# Shaping a minibinder for a bacterial acylphosphatase

The target is an acylphosphatase from Lactobacillales, possibly a single domain of the full protein. The binding site spans a helix, neighboring loops and part of the sheet.

Target sequence: MRKKLVFHGKLSEGGVKYVAQRYAMQFHLTGVSSRGPEGTVVAEVQGNEDAIDQFKKKMAAGNQFFSVDKIDEETIPEIDEKMFRIG

Starting minibinder, 67 residues: MTAKELKERLQEISDNVMDSLARKLDNAEDRGDEEAAKKVKAIIKALRKIFRALRKEIEKLEAEEAQ

Predicted starting complex, target first:
């Protein structure tokens, strides 16, 4: 399954796209993270549904660099890919 | 160039720099290099302050352009 996730919160200070890549790799997800509009970060994640849920929980927890207030999600078509890249 | 355009460019620069430093910090921690990790953390802290100050100034310019 593939989902588009839009992260809202205090995400402007950078490093968030790399953290998304690290967590995606930890949970064996493919996809892409990119800077979205109005300070958001967008992640497309593809893989097992439980792994996507774990990814969402890790991102929602935040860290010393960012906090997440809301995650918008949408199921989107799968694509043929082998890695998680930063966009 | 408008203040909004400058703010977008600052966001791009800060993202690229901070993503790279976050990776360097992880790599240092993964190999147990405590000295390198301490140096990278200090650089991250300093740059966050610099980028935050620049963003505030650009936002002031943005407000002035709206007048």
């Amino acid at each position: 399954m593939r989902k588009k996730l839009v992260f809202h919160g205090k995400l402007s200070e950078g490093g968030v796209k790399y953290v998304a890549q690290r967590y995606a790799m930890q949970f064996h997800l493919t996809g892409v993270s990119s800077r979205g509009p109005e300070g958001t970060v967008v992640a497309e994640v593809q893989g097992n549904e439980d792994a996507i849920d774990q990814f969402k929980k890790k991102m929602a927890a935040g860290n010393q660099f960012f906090s997440v207030d809301k995650i918008d999600e949408e199921t989107i078509p799968e694509i043929d890919e082998k890695m998680f890249r930063i966009g | 160039m408008t203040a909004k355009e400058l703010k977008e460019r600052l966001q791009e620069i800060s993202d690229n720099v901070m993503d790279s430093l976050a990776r360097k910090l992880d790599n240092a921690e993964d190999r147990g290099d405590e000295e390198a990790a301490k140096k990278v953390k200090a650089i991250i802290k300093a740059l966050r302050k610099i980028f935050r100050a620049l963003r505030k100034e650009i936002e002031k310019l943005e407000a002035e352009e709206a007048q």

The binder's first helix lies along target Gly14, Gly15, Lys17 and Tyr18, between target Arg35 and Arg22. Its second helix faces target Ser12, Glu13, Gln64 and Phe65. All structures and effects here come from comparing predicted complexes, not from measurements. Each trial modifies the current lead, initially the starting design.

## Trial 1

Problem: What does Asp15Tyr + Arg48His, a replacement in each binder helix, do?

Solution: The variant ranks far lower. In the current lead, Asp15 forms a salt bridge with target Arg35, and Arg48 with target Glu13. Losing these charge pairs may be responsible, but the variant cannot be placed reliably, so its contacts are unknown.

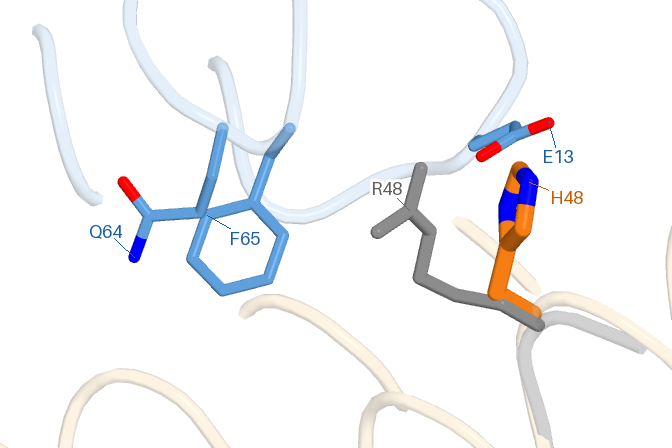
Arg48His overlaid on the earlier pose, with the old side chain gray, the new one orange, and target Glu13, Gln64 and Phe65 blue. Dashes in these pictures mark polar contacts in a single prediction; the text goes by what most predictions agree on, which may be fewer bonds.

## Trial 2

Problem: How does Asp26Glu + Arg48Leu fare?

Solution: Predicted binding is greatly reduced. Glu26, in the first helix, preserves aspartate's contacts with target Tyr18 and Arg22. Leu48 rests against target Glu13 and Phe65 but cannot pair with Glu13's charge or hydrogen-bond to the Gln64 backbone, making it the likelier culprit.

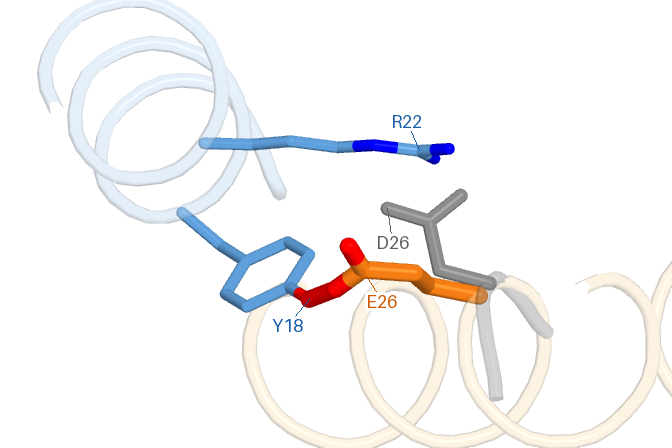
Asp26Glu beside target Tyr18 and Arg22.

## Trial 3

Problem: What happens with Asp15Trp alone?

Solution: It is predicted to be very harmful. Aspartate lies against target Lys17 and pairs with Arg35, a positive patch that probably suits a bulky, neutral ring poorly. No dependable binding arrangement emerges.

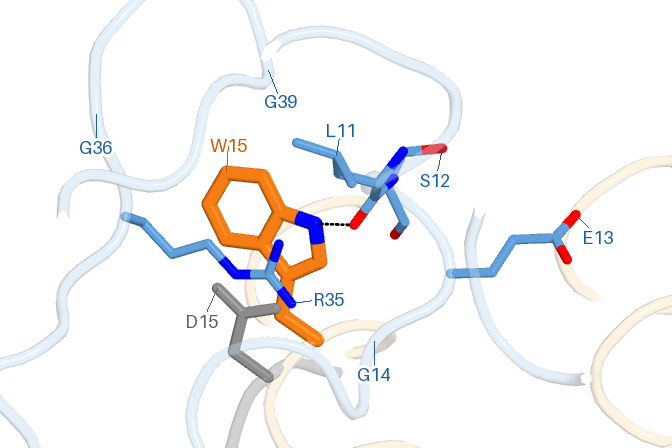
Asp15Trp near target Ser12, Glu13, Gly14 and Arg35.

## Trial 4

Problem: Where does Asp26Glu + Arg55Tyr rank?

Solution: Far lower than the current lead. Tyr55, in the second helix, adds a hydrogen bond to target Ser12, but the binder shifts. Glu26 leaves target Tyr18 and Arg22 for Gln21, while binder Gln11 and Asp19 lose bonds to the target backbone. New contacts elsewhere apparently fail to compensate.

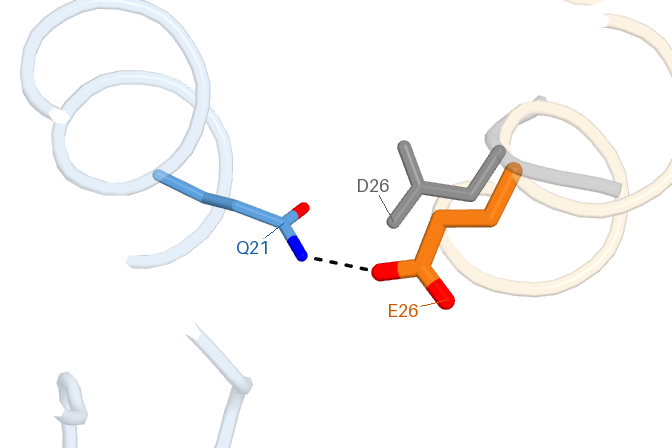
Asp26Glu near target Gln21, with the old binder overlaid on the new pose.

## Trial 5

Problem: Asp19Asn removes a charge from the first helix while preserving shape. What follows?

Solution: It is predicted to destabilize the complex severely. Asp19 pairs with target Lys17 and hydrogen-bonds to the backbone of Gly15 and Tyr18, whereas Asn19 merely leans on Tyr18. A carboxylate probably suits this spot because backbone NH groups lie exposed where a helix begins.

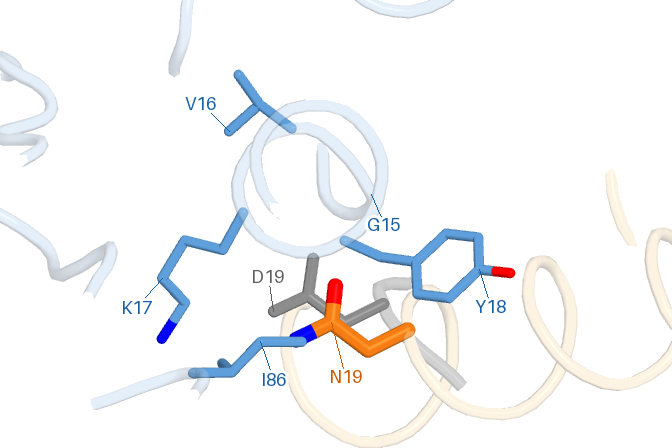
Asp19Asn beside target Gly15, Val16, Lys17 and Tyr18.

## Trial 6

Problem: What comes of Ser14Glu + Met18Ile in the first helix?

Solution: The pair ranks much lower. Originally Ser14 grazes target Ser12 and Gly14, and Met18 covers Gly14. Repulsion from target Glu13 or a poorly fitting branched side chain could matter, but the variant's placement is too uncertain to tell.

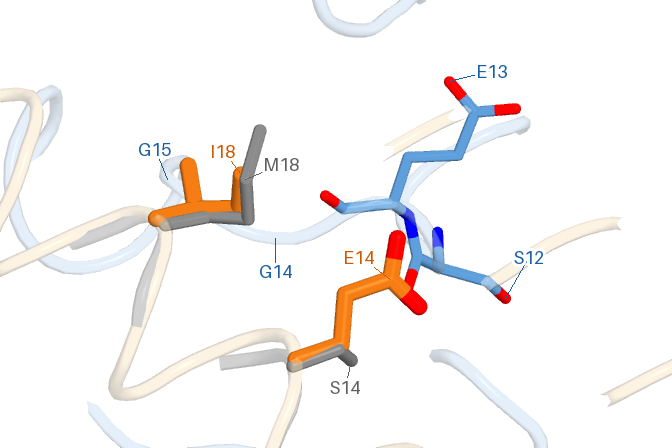
Ser14Glu + Met18Ile overlaid on the earlier pose, beside target Ser12 through Gly15.

## Trial 7

Problem: Does Arg23Val, also in the first helix, help or hurt?

Solution: It is expected to hurt considerably. Valine still touches target Tyr18 but lacks arginine's hydrogen bond to target Gln21. Binder Asp19 also loses its bond to the Tyr18 backbone, suggesting that the disturbance spreads.

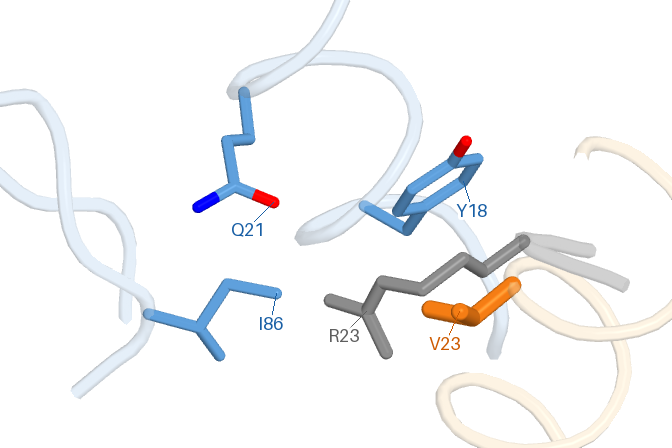
Arg23Val with target Tyr18, Gln21 and Ile86.

## Trial 8

Problem: What is the effect of Asp15Lys + Ile44Met?

Solution: Predicted binding is sharply reduced. The binder sits differently, with Lys15 away from target Arg35 and Met44 lacking isoleucine's contact with target Phe65. Reversing a charge beside a positive patch is a plausible cause, though either replacement could contribute.

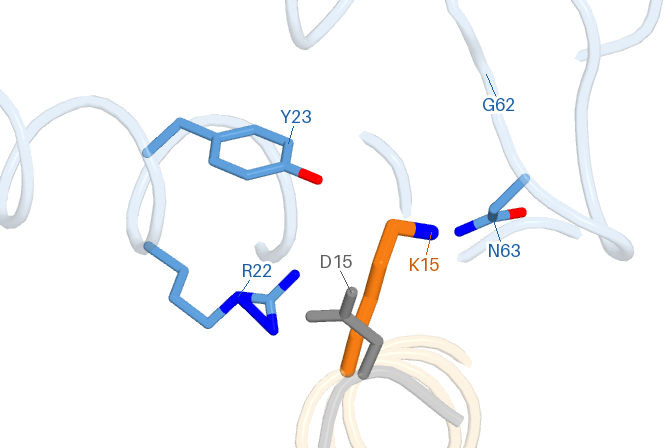
Asp15Lys near target Arg22, Tyr23, Gly62 and Asn63, with the old binder overlaid on the new pose.

## Trial 9

Problem: How does Gln11Arg, early in the first helix, compare?

Solution: It ranks far lower. Glutamine hydrogen-bonds to the backbone of target Ser12 and lies against Arg35. Arginine retains only the Arg35 contact, which probably brings like charges uncomfortably close.

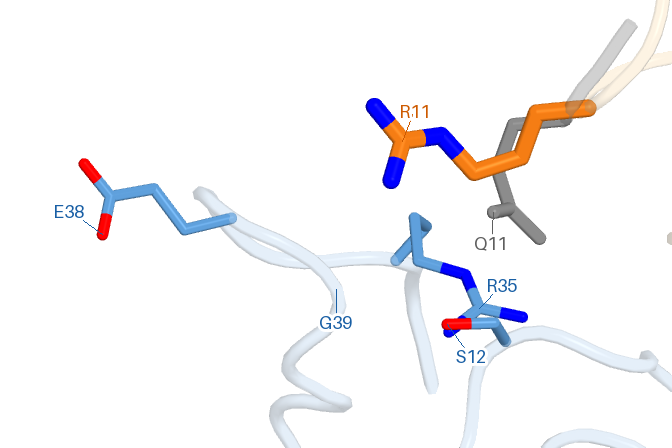
Gln11Arg among target Ser12, Arg35, Glu38 and Gly39.

## Trial 10

Problem: Asp26Tyr exchanges an acid for an aromatic ring. What results?

Solution: Predicted binding is greatly improved, and this variant becomes the current lead. Tyrosine gives up the salt bridge to target Arg22 and the hydrogen bond to Tyr18, but nestles among target Tyr18, Val19, Arg22 and Phe65 and hydrogen-bonds to Asn63. Binder Leu25 now reaches Phe65 too. Covering this partly nonpolar surface seems to outweigh the lost charge pair.

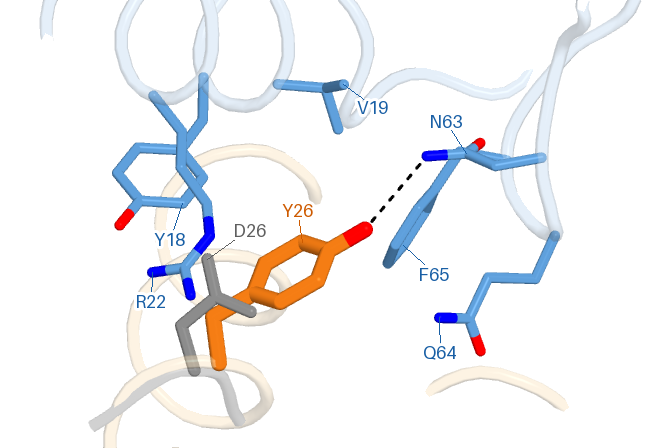
Asp26Tyr among target Tyr18, Val19, Arg22, Asn63 and Phe65.

## Trial 11

Problem: With Tyr26 in place, what does Asp19Asn do?

Solution: Again it is predicted to be very harmful. Asparagine keeps the bond to the target's Gly15 backbone but loses those to Lys17 and Tyr18, along with the salt bridge. Binder Asp15 pairs with Lys17 instead, apparently an inadequate substitute.

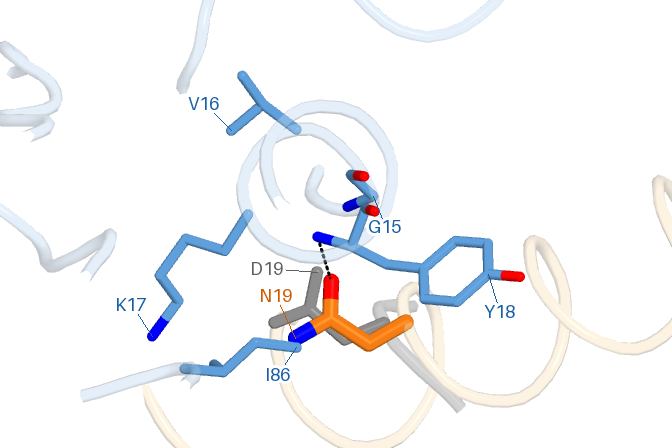
Asp19Asn with target Gly15, Lys17 and Tyr18.

## Trial 12

Problem: Where does Asp15Glu + Arg23Ala land?

Solution: It ranks much lower. Glu15 pairs with target Lys17 as well as Arg35, and Ala23 still touches target Tyr18. However, binder Gln11 leaves Arg35, and binder Asp19 loses its bond to the Tyr18 backbone, as it does with Arg23Val. Arg23 may support that bond, although this trial cannot assign blame.

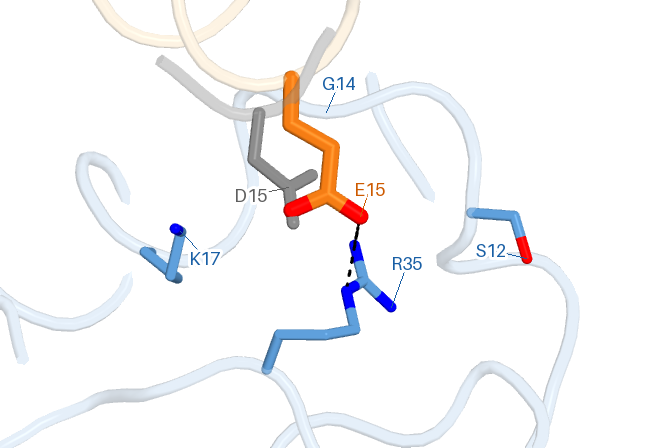
Asp15Glu beside target Lys17 and Arg35.

## Trial 13

Problem: What does an added negative charge do in Gln11Glu?

Solution: It is predicted to destabilize the complex strongly. Glutamate only brushes target Ser12, losing the backbone bond and the contact with target Arg35. Since arginine also fares poorly, glutamine's neutral amide and reach both appear to matter.

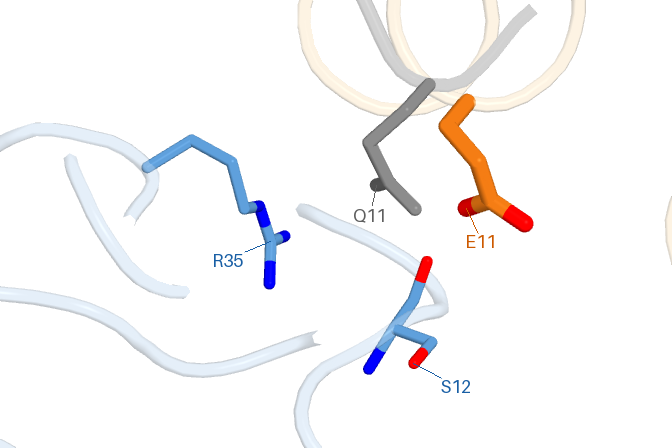
Gln11Glu with target Ser12 and Arg35.

## Trial 14

Problem: What changes with Arg48Asn?

Solution: Predicted binding is reduced. Asparagine touches target Glu13 but makes neither the salt bridge nor arginine's bond to the target's Gln64 backbone. Length and positive charge both seem useful here.

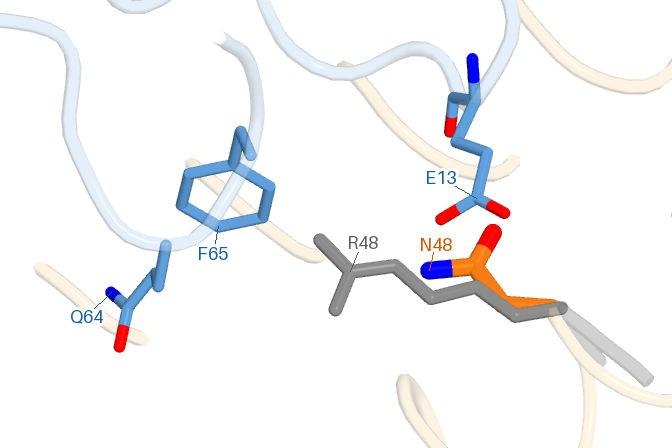
Arg48Asn near target Glu13, Gln64 and Phe65.

## Trial 15

Problem: How does Glu64Leu, late in the binder's second helix, fare?

Solution: Predicted binding is essentially unchanged, and the replacement is not kept. Neither side chain makes lasting contact with the target, which probably explains the indifference.

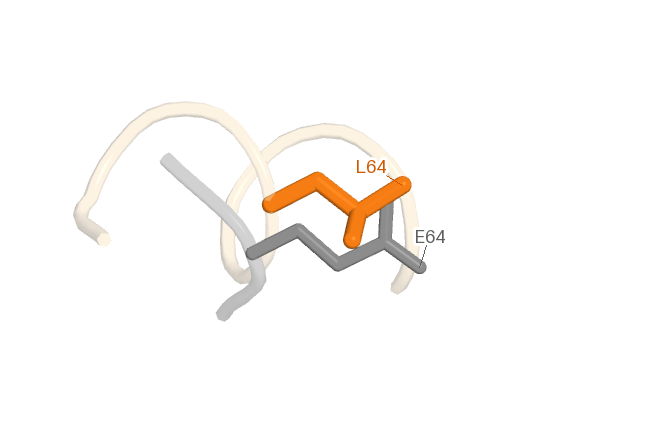
Glu64Leu, with no target residue near enough to draw.

## Trial 16

Problem: What does a larger ring do in Tyr26Trp?

Solution: It is expected to hurt badly. Tryptophan contacts target Tyr18, Arg22 and Tyr23 but abandons Val19, Phe65 and the hydrogen bond to Asn63. Binder Asp30 also loses its salt bridge with Arg22. Tyrosine's particular shape and hydroxyl seem to matter beyond aromaticity.

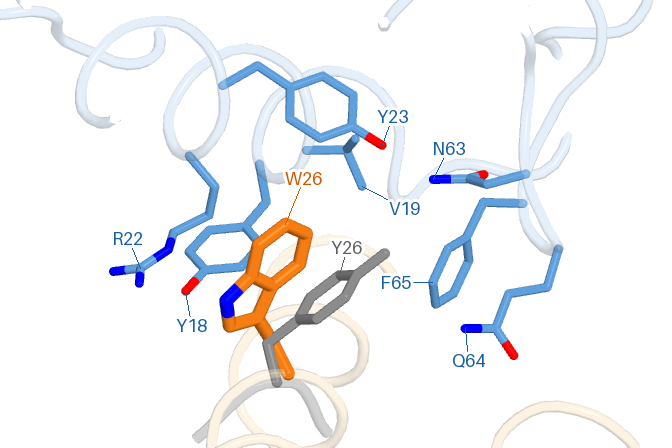
Tyr26Trp among target Tyr18, Arg22, Tyr23, Asn63 and Phe65.

## Trial 17

Problem: What follows from Ser14Ile + Lys41Gln, one in each helix?

Solution: The variant ranks higher and becomes the current lead. Both old side chains only skim the target, whereas Ile14 rests on target Glu13 and Gln41 hydrogen-bonds to target Gln64. Binder Arg48 and Arg52 also settle against Glu13, and Arg55 bonds to the target's Ser12 backbone. Either replacement, or both, may supply the gain.

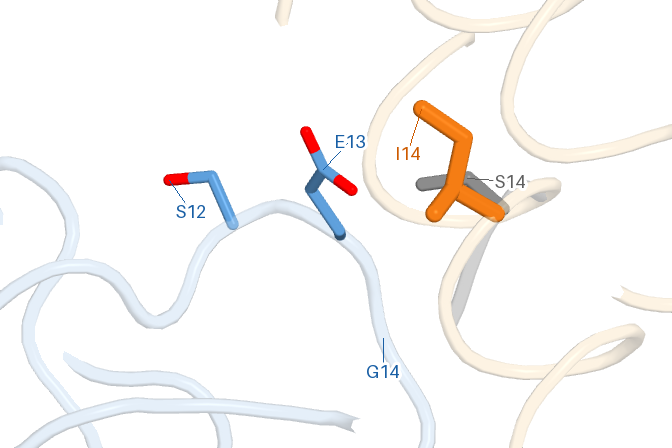
Ser14Ile beside target Ser12, Glu13 and Gly14.

## Trial 18

Problem: How does Tyr26Glu compare with the current lead?

Solution: It ranks lower. Glutamate restores the starting aspartate's hydrogen bond to target Tyr18 and salt bridge with Arg22, but misses Val19, Asn63 and Phe65. Tyrosine's broader coverage again appears more valuable.

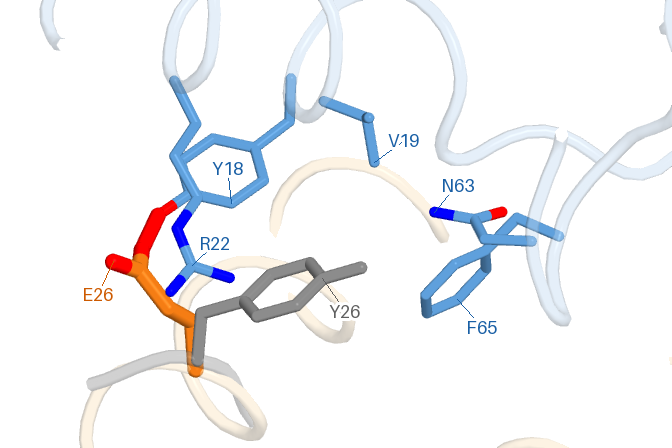
Tyr26Glu with target Tyr18, Val19, Arg22, Asn63 and Phe65.

## Trial 19

Problem: What does Ile44Gln do in the second helix?

Solution: It is predicted to be harmful. Glutamine, like isoleucine, touches target Phe65, but binder Met18 loses contact with that ring. A polar amide probably fits this nonpolar cluster less well.

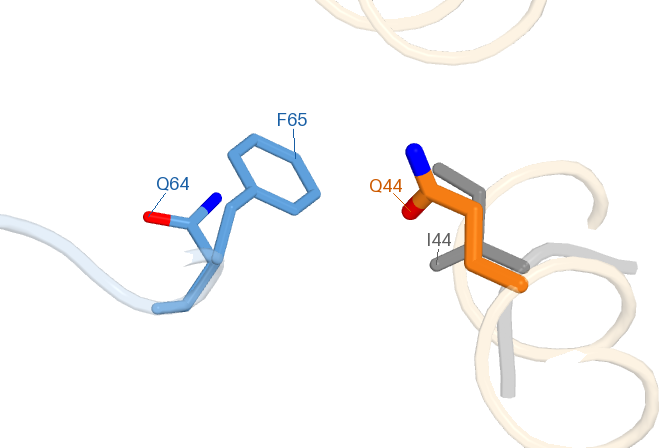
Ile44Gln beside target Gln64 and Phe65.

## What the target wants

The best design carries Ser14Ile + Asp26Tyr + Lys41Gln and ranks far higher than the start.

Final sequence: MTAKELKERLQEIIDNVMDSLARKLYNAEDRGDEEAAKKVQAIIKALRKIFRALRKEIEKLEAEEAQ

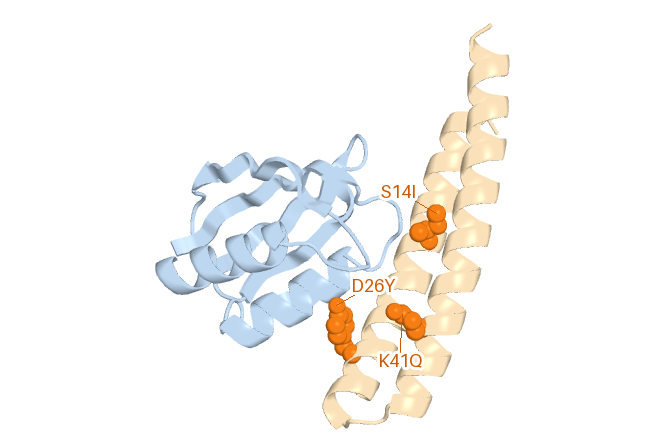
The final complex, with the target pale blue, the binder pale orange and side chains that differ from the start as orange spheres.

Along the binder's first helix, the predictions favor precise polar partners: Gln11 for the target's Ser12 backbone, Asp15 for target Arg35, and Asp19 for the backbone at the start of the target helix, with Arg23 nearby. On the second helix, they favor a long, positive side chain at position 48, facing target Glu13 alongside binder Arg52, which is never varied.

Around target Tyr18 and Phe65, they favor close packing: tyrosine at binder position 26, reaching target Asn63, and nonpolar Ile44, accompanied by binder Met18, Ala22 and Leu25. Binder Ile14 and Gln41 are favored as a pair.

The predictions argue against charging position 11, putting a bulky ring at 15, neutralizing 19, shortening 23 or 48, placing tryptophan or an acid at 26, and making 44 polar.